Engineer: This site on a GYD family protein from Halodesulfurarchaeum sets greasy helical side chains beside a loop rich in backbone polar groups and acidic residues. A nanobody has to cover the first while satisfying the second.

The target, possibly one domain of the protein: MPTYIRLTNLTADGFAEIEQSASRTEQMKAMAEEMGGEIKDVFLTMGDFDFVTIAEFPNDQMYTQFALRFAEKGVADTETLKAIDEPEYLDLVQNL

The starting nanobody, numbered sequentially along the chain: QVQLQESGGGLVQPGGSLRLSCAASGLTSDYYYMSWYRQAPGKERELVATTQFASGRTQYADSVKGRFTISRDNAKNTVSLQMNSLKPEDTAVYYCNLWLVRSGVIILYWGQGTQVTVSS

Predicted complex (target, then binder):
Amino acid sequence: MPTYIRLTNLTADGFAEIEQSASRTEQMKAMAEEMGGEIKDVFLTMGDFDFVTIAEFPNDQMYTQFALRFAEKGVADTETLKAIDEPEYLDLVQNL
Amino acid sequence: QVQLQESGGGLVQPGGSLRLSCAASGLTSDYYYMSWYRQAPGKERELVATTQFASGRTQYADSVKGRFTISRDNAKNTVSLQMNSLKPEDTAVYYCNLWLVRSGVIILYWGQGTQVTVSS
Repeated sequence: MPTYIRLTNLTADGFAEIEQSASRTEQMKAMAEEMGGEIKDVFLTMGDFDFVTIAEFPNDQMYTQFALRFAEKGVADTETLKAIDEPEYLDLVQNL
Repeated sequence: QVQLQESGGGLVQPGGSLRLSCAASGLTSDYYYMSWYRQAPGKERELVATTQFASGRTQYADSVKGRFTISRDNAKNTVSLQMNSLKPEDTAVYYCNLWLVRSGVIILYWGQGTQVTVSS
């Protein structure tokens, strides 16, 4: 399944209810499973982002539906990177 | 154990300024945010400002943006809130908050609060 890297910052609304942060993470995992995907890893990060999340979904359309549904809560802003793993990357450059 | 101590509250006239301070003691080298929240009588507690310890990245409630500034002390574990152009609607108890991760768990600490009153 394709891999998506989510780079997330909490909004002011997300911080206003910071006690809900763990519950919101569990809700995200459950929503991903309902929508055919899986949250593989969640990292609280230091730097320009609050969280980095590794997700797998069957295709871009299913991932996009998940991302939009989660975004409507207004507690976080997320950027998405679609990932190519190292074996596939090395195959791509092998014929240059 | 972490303890938070707020200071700097008081009575001020509209258009005035105050500076709040929050000192954290007992904090080890953990990953954390320090924030100011406020609660007016009959209202829910709301975020005022927050800063991430490592990056210095900040967020503000829209109602205070451009008037309030959160900053870190050069000696770590202290944050300040400079409040300028104060309005009667800024009247509230202001709480310092610290959230950190320890052993994979998010832990929250709250101060006792400091009163800010803006009245003519």

What holds them together?

Analyst: Every structure and binding verdict here is computed, not measured. The binder's Y33, Y37, L47 and T50 surround the target's helical F15, while its W99 and L108 meet I18. Its CDR2 follows the target's M46–G47 loop, and its R57 forms a salt bridge with the target's D50.

Engineer: Is binding better after A54M/S55L/L108Y, or not?

Analyst: Not. It's predicted to be worse. The binder's A54 and S55 lie against the target's M46 and G47, and its L108 against I18 and E19. Larger side chains may crowd these spots, and leucine cannot replace serine's side-chain hydrogen bonding. With no reliable model of the complex, the cause stays open.

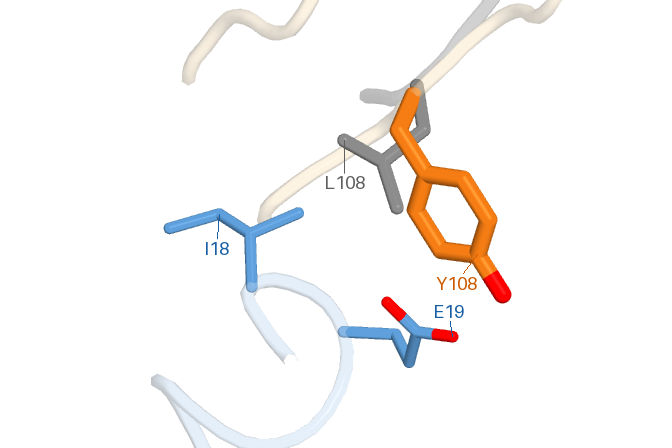
L108Y beside the target's I18 and E19, with the old side chain gray, the new one orange and target residues blue. Here and below, any dashes link polar atoms that lie close in one sampled model; the text goes by what most predictions agree on, which may be fewer bonds.

Engineer: Does L108H alone make the binder stick better?

Analyst: No, predicted binding stays roughly where it was. This CDR3 histidine hydrogen-bonds to the target's E19 but gives up leucine's contact with I18. The binder's Y37 and L47 also lose F15, so gains and losses may cancel.

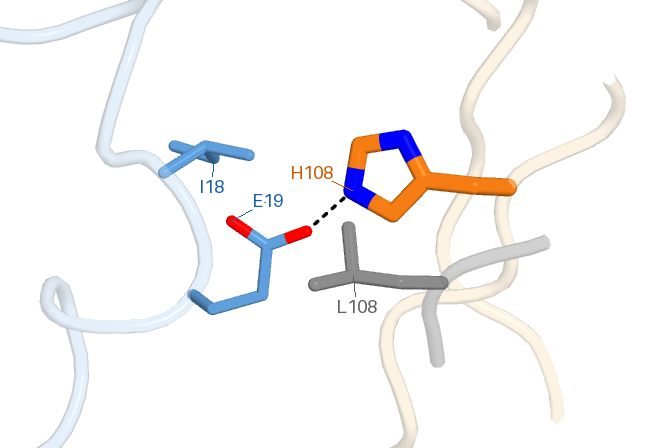
L108H with the target's I18 and E19.

Engineer: Is complex formation favoured or disfavoured by Y31F?

Analyst: Neither; the prediction hardly moves. In CDR1, tyrosine only grazes the target's M46, whereas phenylalanine rests against L44 and M46. Dropping the hydroxyl seems to suit these nonpolar neighbours, but the starting design remains the running best.

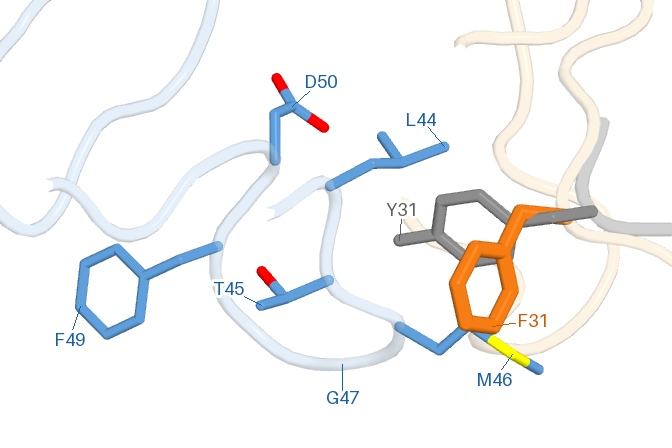
Y31F with the target's L44 to G47, F49 and D50.

Engineer: Is binding better after Y31T/Q52Y/R57H?

Analyst: No, it's predicted to be far worse, with no dependable placement. The binder's Q52 normally hydrogen-bonds to the backbone of the target's G47, and its R57 engages N9 and D50. Histidine is shorter than arginine and mostly uncharged, so it probably cannot keep the salt bridge, though any of these mutations could contribute.

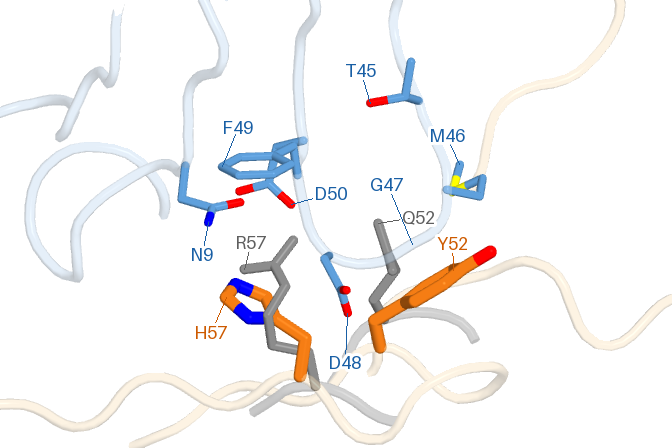
R57H and Q52Y near the target's N9 and T45 to D50.

Engineer: Does Y33G/S55T/Q59R help it stick?

Analyst: No, it makes predicted binding worse, and the pose becomes uncertain. Glycine removes the ring that meets the target's F15 and the hydroxyl that bonds to D50. The binder's Q59 hydrogen bond to the target's L10 backbone is also at risk. This mutant cannot separate those effects from S55T.

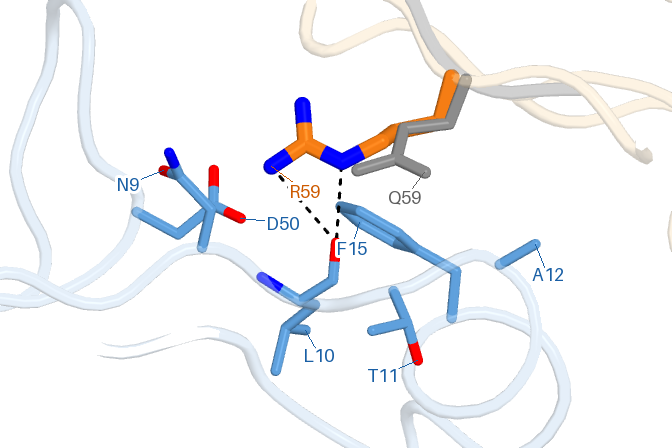
Q59R near the target's N9 to A12, F15 and D50.

Engineer: Is the complex favoured by Y31F/L108H together?

Analyst: It's computed to be essentially unaffected. The binder's F31 lies along the target's L44, T45 and M46, and its H108 bonds to E19. Its Y37 and L47 again lose F15, which may offset those additions.

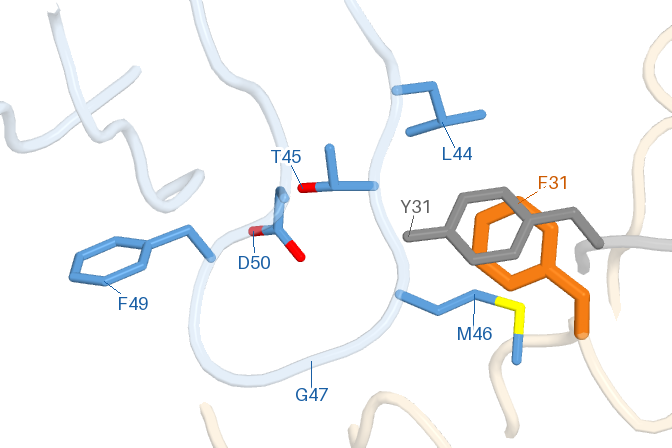
Y31F with the target's L44 to G47, F49 and D50.

Engineer: Is binding better after S29V/Y31F/L108H, or not?

Analyst: Not better; about unchanged in the prediction. The binder's position 29 has no lasting contact with the target as serine or valine. F31 and H108 behave as before, and a new contact between the binder's I106 and the target's I18 brings no clear benefit.

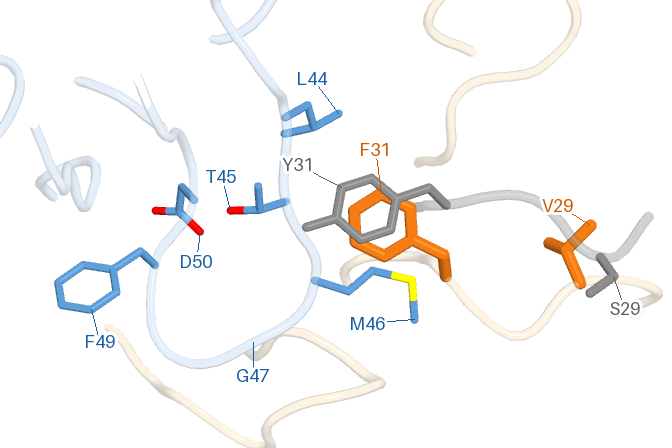
Y31F and S29V, shown with the target's L44 to G47, F49 and D50.

Engineer: Does Y31I/Y33F/R57E make it stick better?

Analyst: No, binding is expected to worsen, and no trustworthy pose emerges. Both of the binder's bonding partners for the target's D50 are altered: position 33 loses its hydroxyl, and position 57 turns negative beside D48 and D50. Repulsion is plausible, but untested on its own.

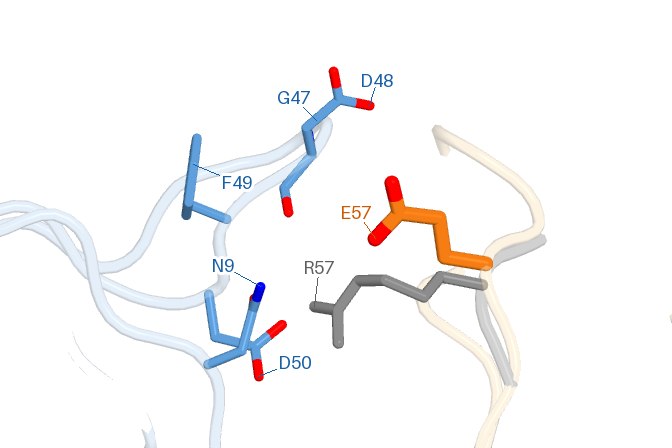
R57E near the target's N9 and G47 to D50.

Engineer: Is complex formation favoured or disfavoured by Y31F/S55T/T58A?

Analyst: Favoured, in the prediction, so this becomes the running best. The binder's F31 covers the target's L44 to M46. Its T55 loses serine's hydrogen bond to G47, but R57 now bonds to that backbone and meets F49, while Q52 settles against M46. Position 58 has no steady contact either way. Since Y31F alone changes little, the CDR2 mutations probably matter, perhaps by reseating the loop.

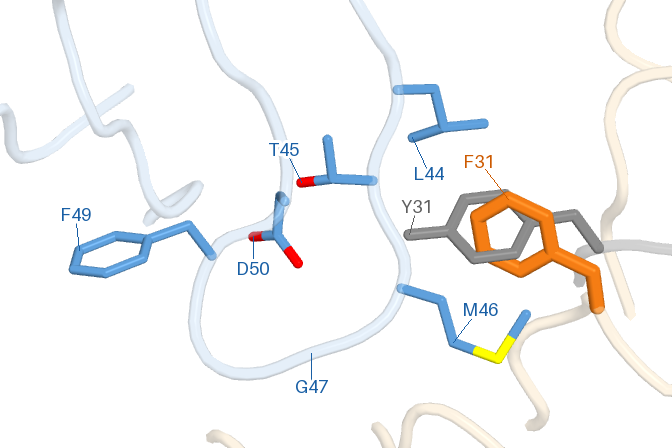
Y31F with the target's L44 to G47, F49 and D50.

Engineer: On that running best, is binding better after F31L?

Analyst: No, it's predicted to be worse. Phenylalanine spans the target's L44, T45 and M46, while leucine holds none of them steadily. Being hydrophobic is apparently not enough; the ring's reach and flat face seem to count. F31 stays.

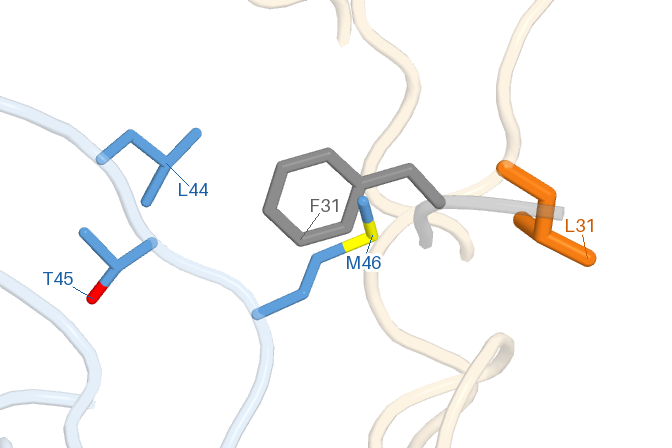
F31L beside the target's L44, T45 and M46.

Engineer: Does Q52S/R57Y improve sticking?

Analyst: No, predicted binding is far worse, with no credible pose. In the running best, the binder's Q52 bonds to the target's T45 and G47 backbone, and its R57 to N9, G47 and D50. Serine is probably too short, and tyrosine has no positive charge. I can't divide the blame.

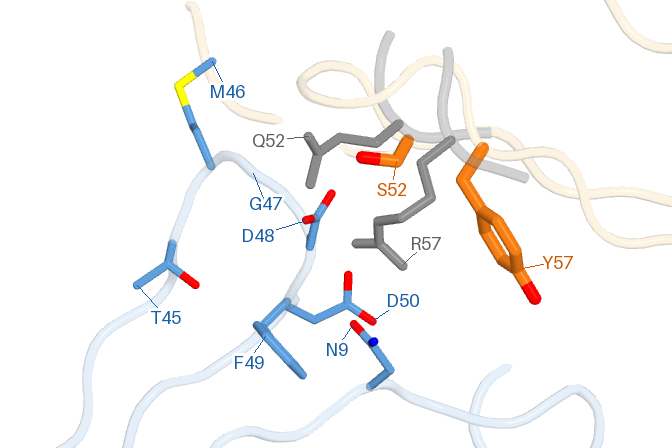
R57Y and Q52S near the target's N9 and T45 to D50.

Engineer: Is the complex favoured or disfavoured by L100F/R102S/V105P?

Analyst: Neither; computed binding is about the same. These CDR3 positions make no sustained contact with the target before or after, which may explain their tolerance. The mutations are not carried forward.

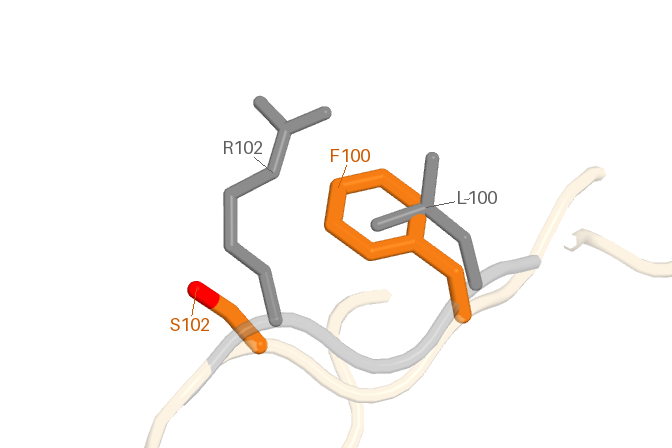
L100F and R102S, with no target residue close enough to draw.

Engineer: Is binding better after F31R/A54I/W99S?

Analyst: No, it's predicted to be far worse, and the binder cannot be placed reliably. Its W99 bridges the target's F15, I18 and L44, a surface too broad for serine. Arginine brings charge to F31's largely nonpolar patch, and isoleucine adds bulk against M46. Any or all could be responsible.

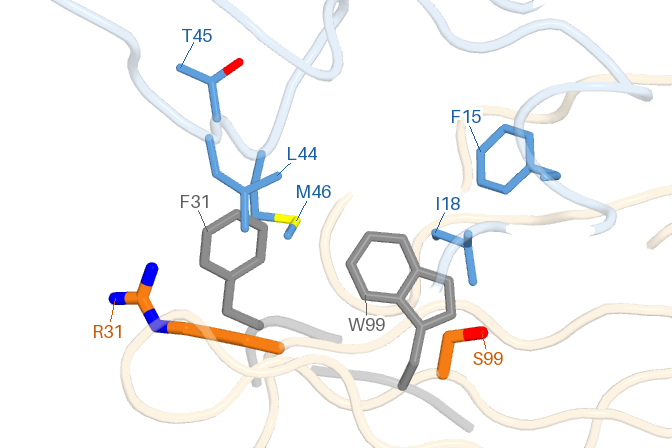
W99S and F31R near the target's F15, I18 and L44 to M46.

Engineer: Does Y33L make the binder stick better?

Analyst: No, this single mutation makes predicted binding far worse and leaves no convincing pose. The binder's Y33 serves both halves of the site, lying against the target's F15 and hydrogen-bonding to D50. Leucine offers neither an aromatic ring nor a hydroxyl, which likely explains the loss.

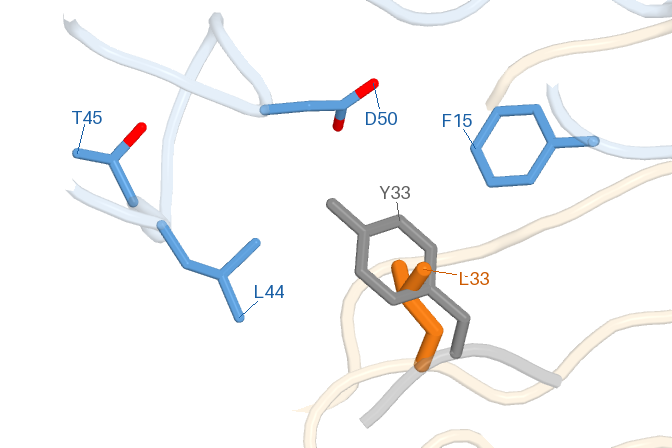
Y33L near the target's F15, L44, T45 and D50.

Engineer: Is complex formation favoured or disfavoured by T50V/L100Y?

Analyst: Strongly favoured, by prediction, making this the running best. The binder's position 50 touches the target's F15 before and after, but valine swaps a hydroxyl for a methyl, plausibly a better neighbour for that ring. Position 100 still has no steady contact. Elsewhere, the binder's Y37 and R57 gain hydrogen bonds to the target's A16 and F49 backbone, and its I106 meets I18, while its R45 loses a salt bridge to E19. Neither mutation appears alone, so neither gets sole credit.

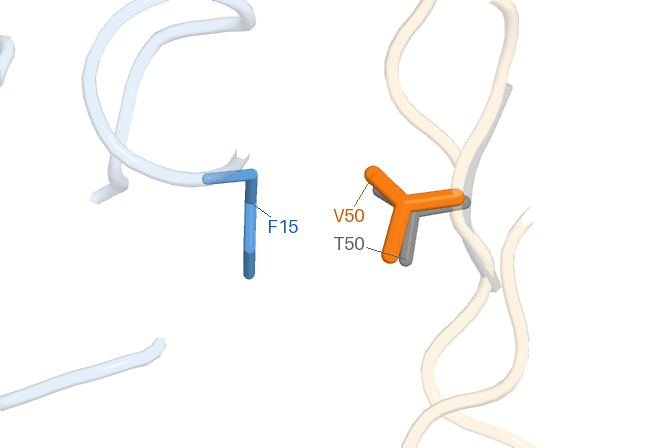
T50V beside the target's F15.

Engineer: On this background, is binding better after L108H, or not?

Analyst: Better, yes, as predicted, and it is kept. Histidine adds a hydrogen bond to the target's E19, although the binder's Y37 and Q59 lose hydrogen bonds to the target's backbone. Earlier, this mutation changes little and costs a contact with I18. Here L108 touches only E19 and I106 already covers I18, so there may be less to give up.

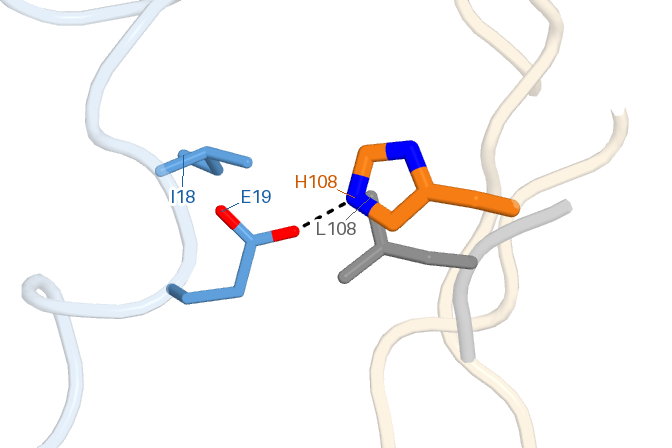
L108H with the target's I18 and E19.

Engineer: Which design is best overall?

Analyst: The one carrying Y31F/T50V/S55T/T58A/L100Y/L108H. It has a confidently modelled interface and is predicted to bind far better than the start.

Its sequence: QVQLQESGGGLVQPGGSLRLSCAASGLTSDFYYMSWYRQAPGKERELVAVTQFATGRAQYADSVKGRFTISRDNAKNTVSLQMNSLKPEDTAVYYCNLWYVRSGVIIHYWGQGTQVTVSS

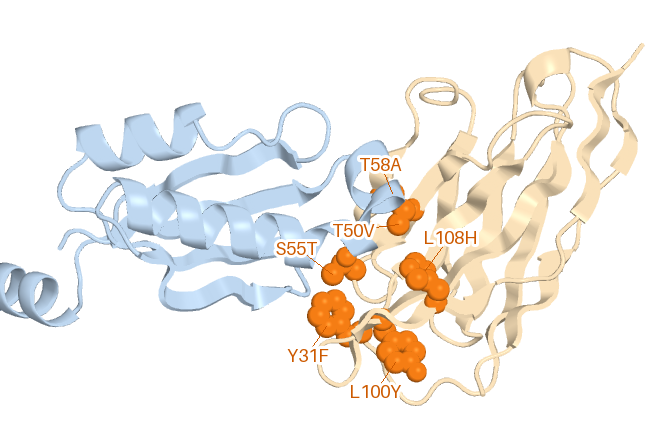
The whole final complex, target pale blue and binder pale orange, with side chains that differ from the start as orange spheres.

Engineer: So what does this target want from a binder?

Analyst: The predictions favour hydrophobic cover for the target's F15 and I18, supplied by the binder's L47, V50, W99 and I106, with Y33 linking F15 to D50. Along the target's L44 to M46, they favour an aromatic ring at binder position 31.

For the target's polar loop, they favour keeping the binder's Q52 for backbone hydrogen bonds and its long, positive R57 for N9 and D50, though these two are only ever changed in combinations. Histidine at binder position 108 suits the target's E19, but helps only on the improved background.

The clearest things to avoid are leucine at binder positions 31 and 33. Combined mutants also caution against bulk at 54, shrinking W99, or removing the positive charge at 57.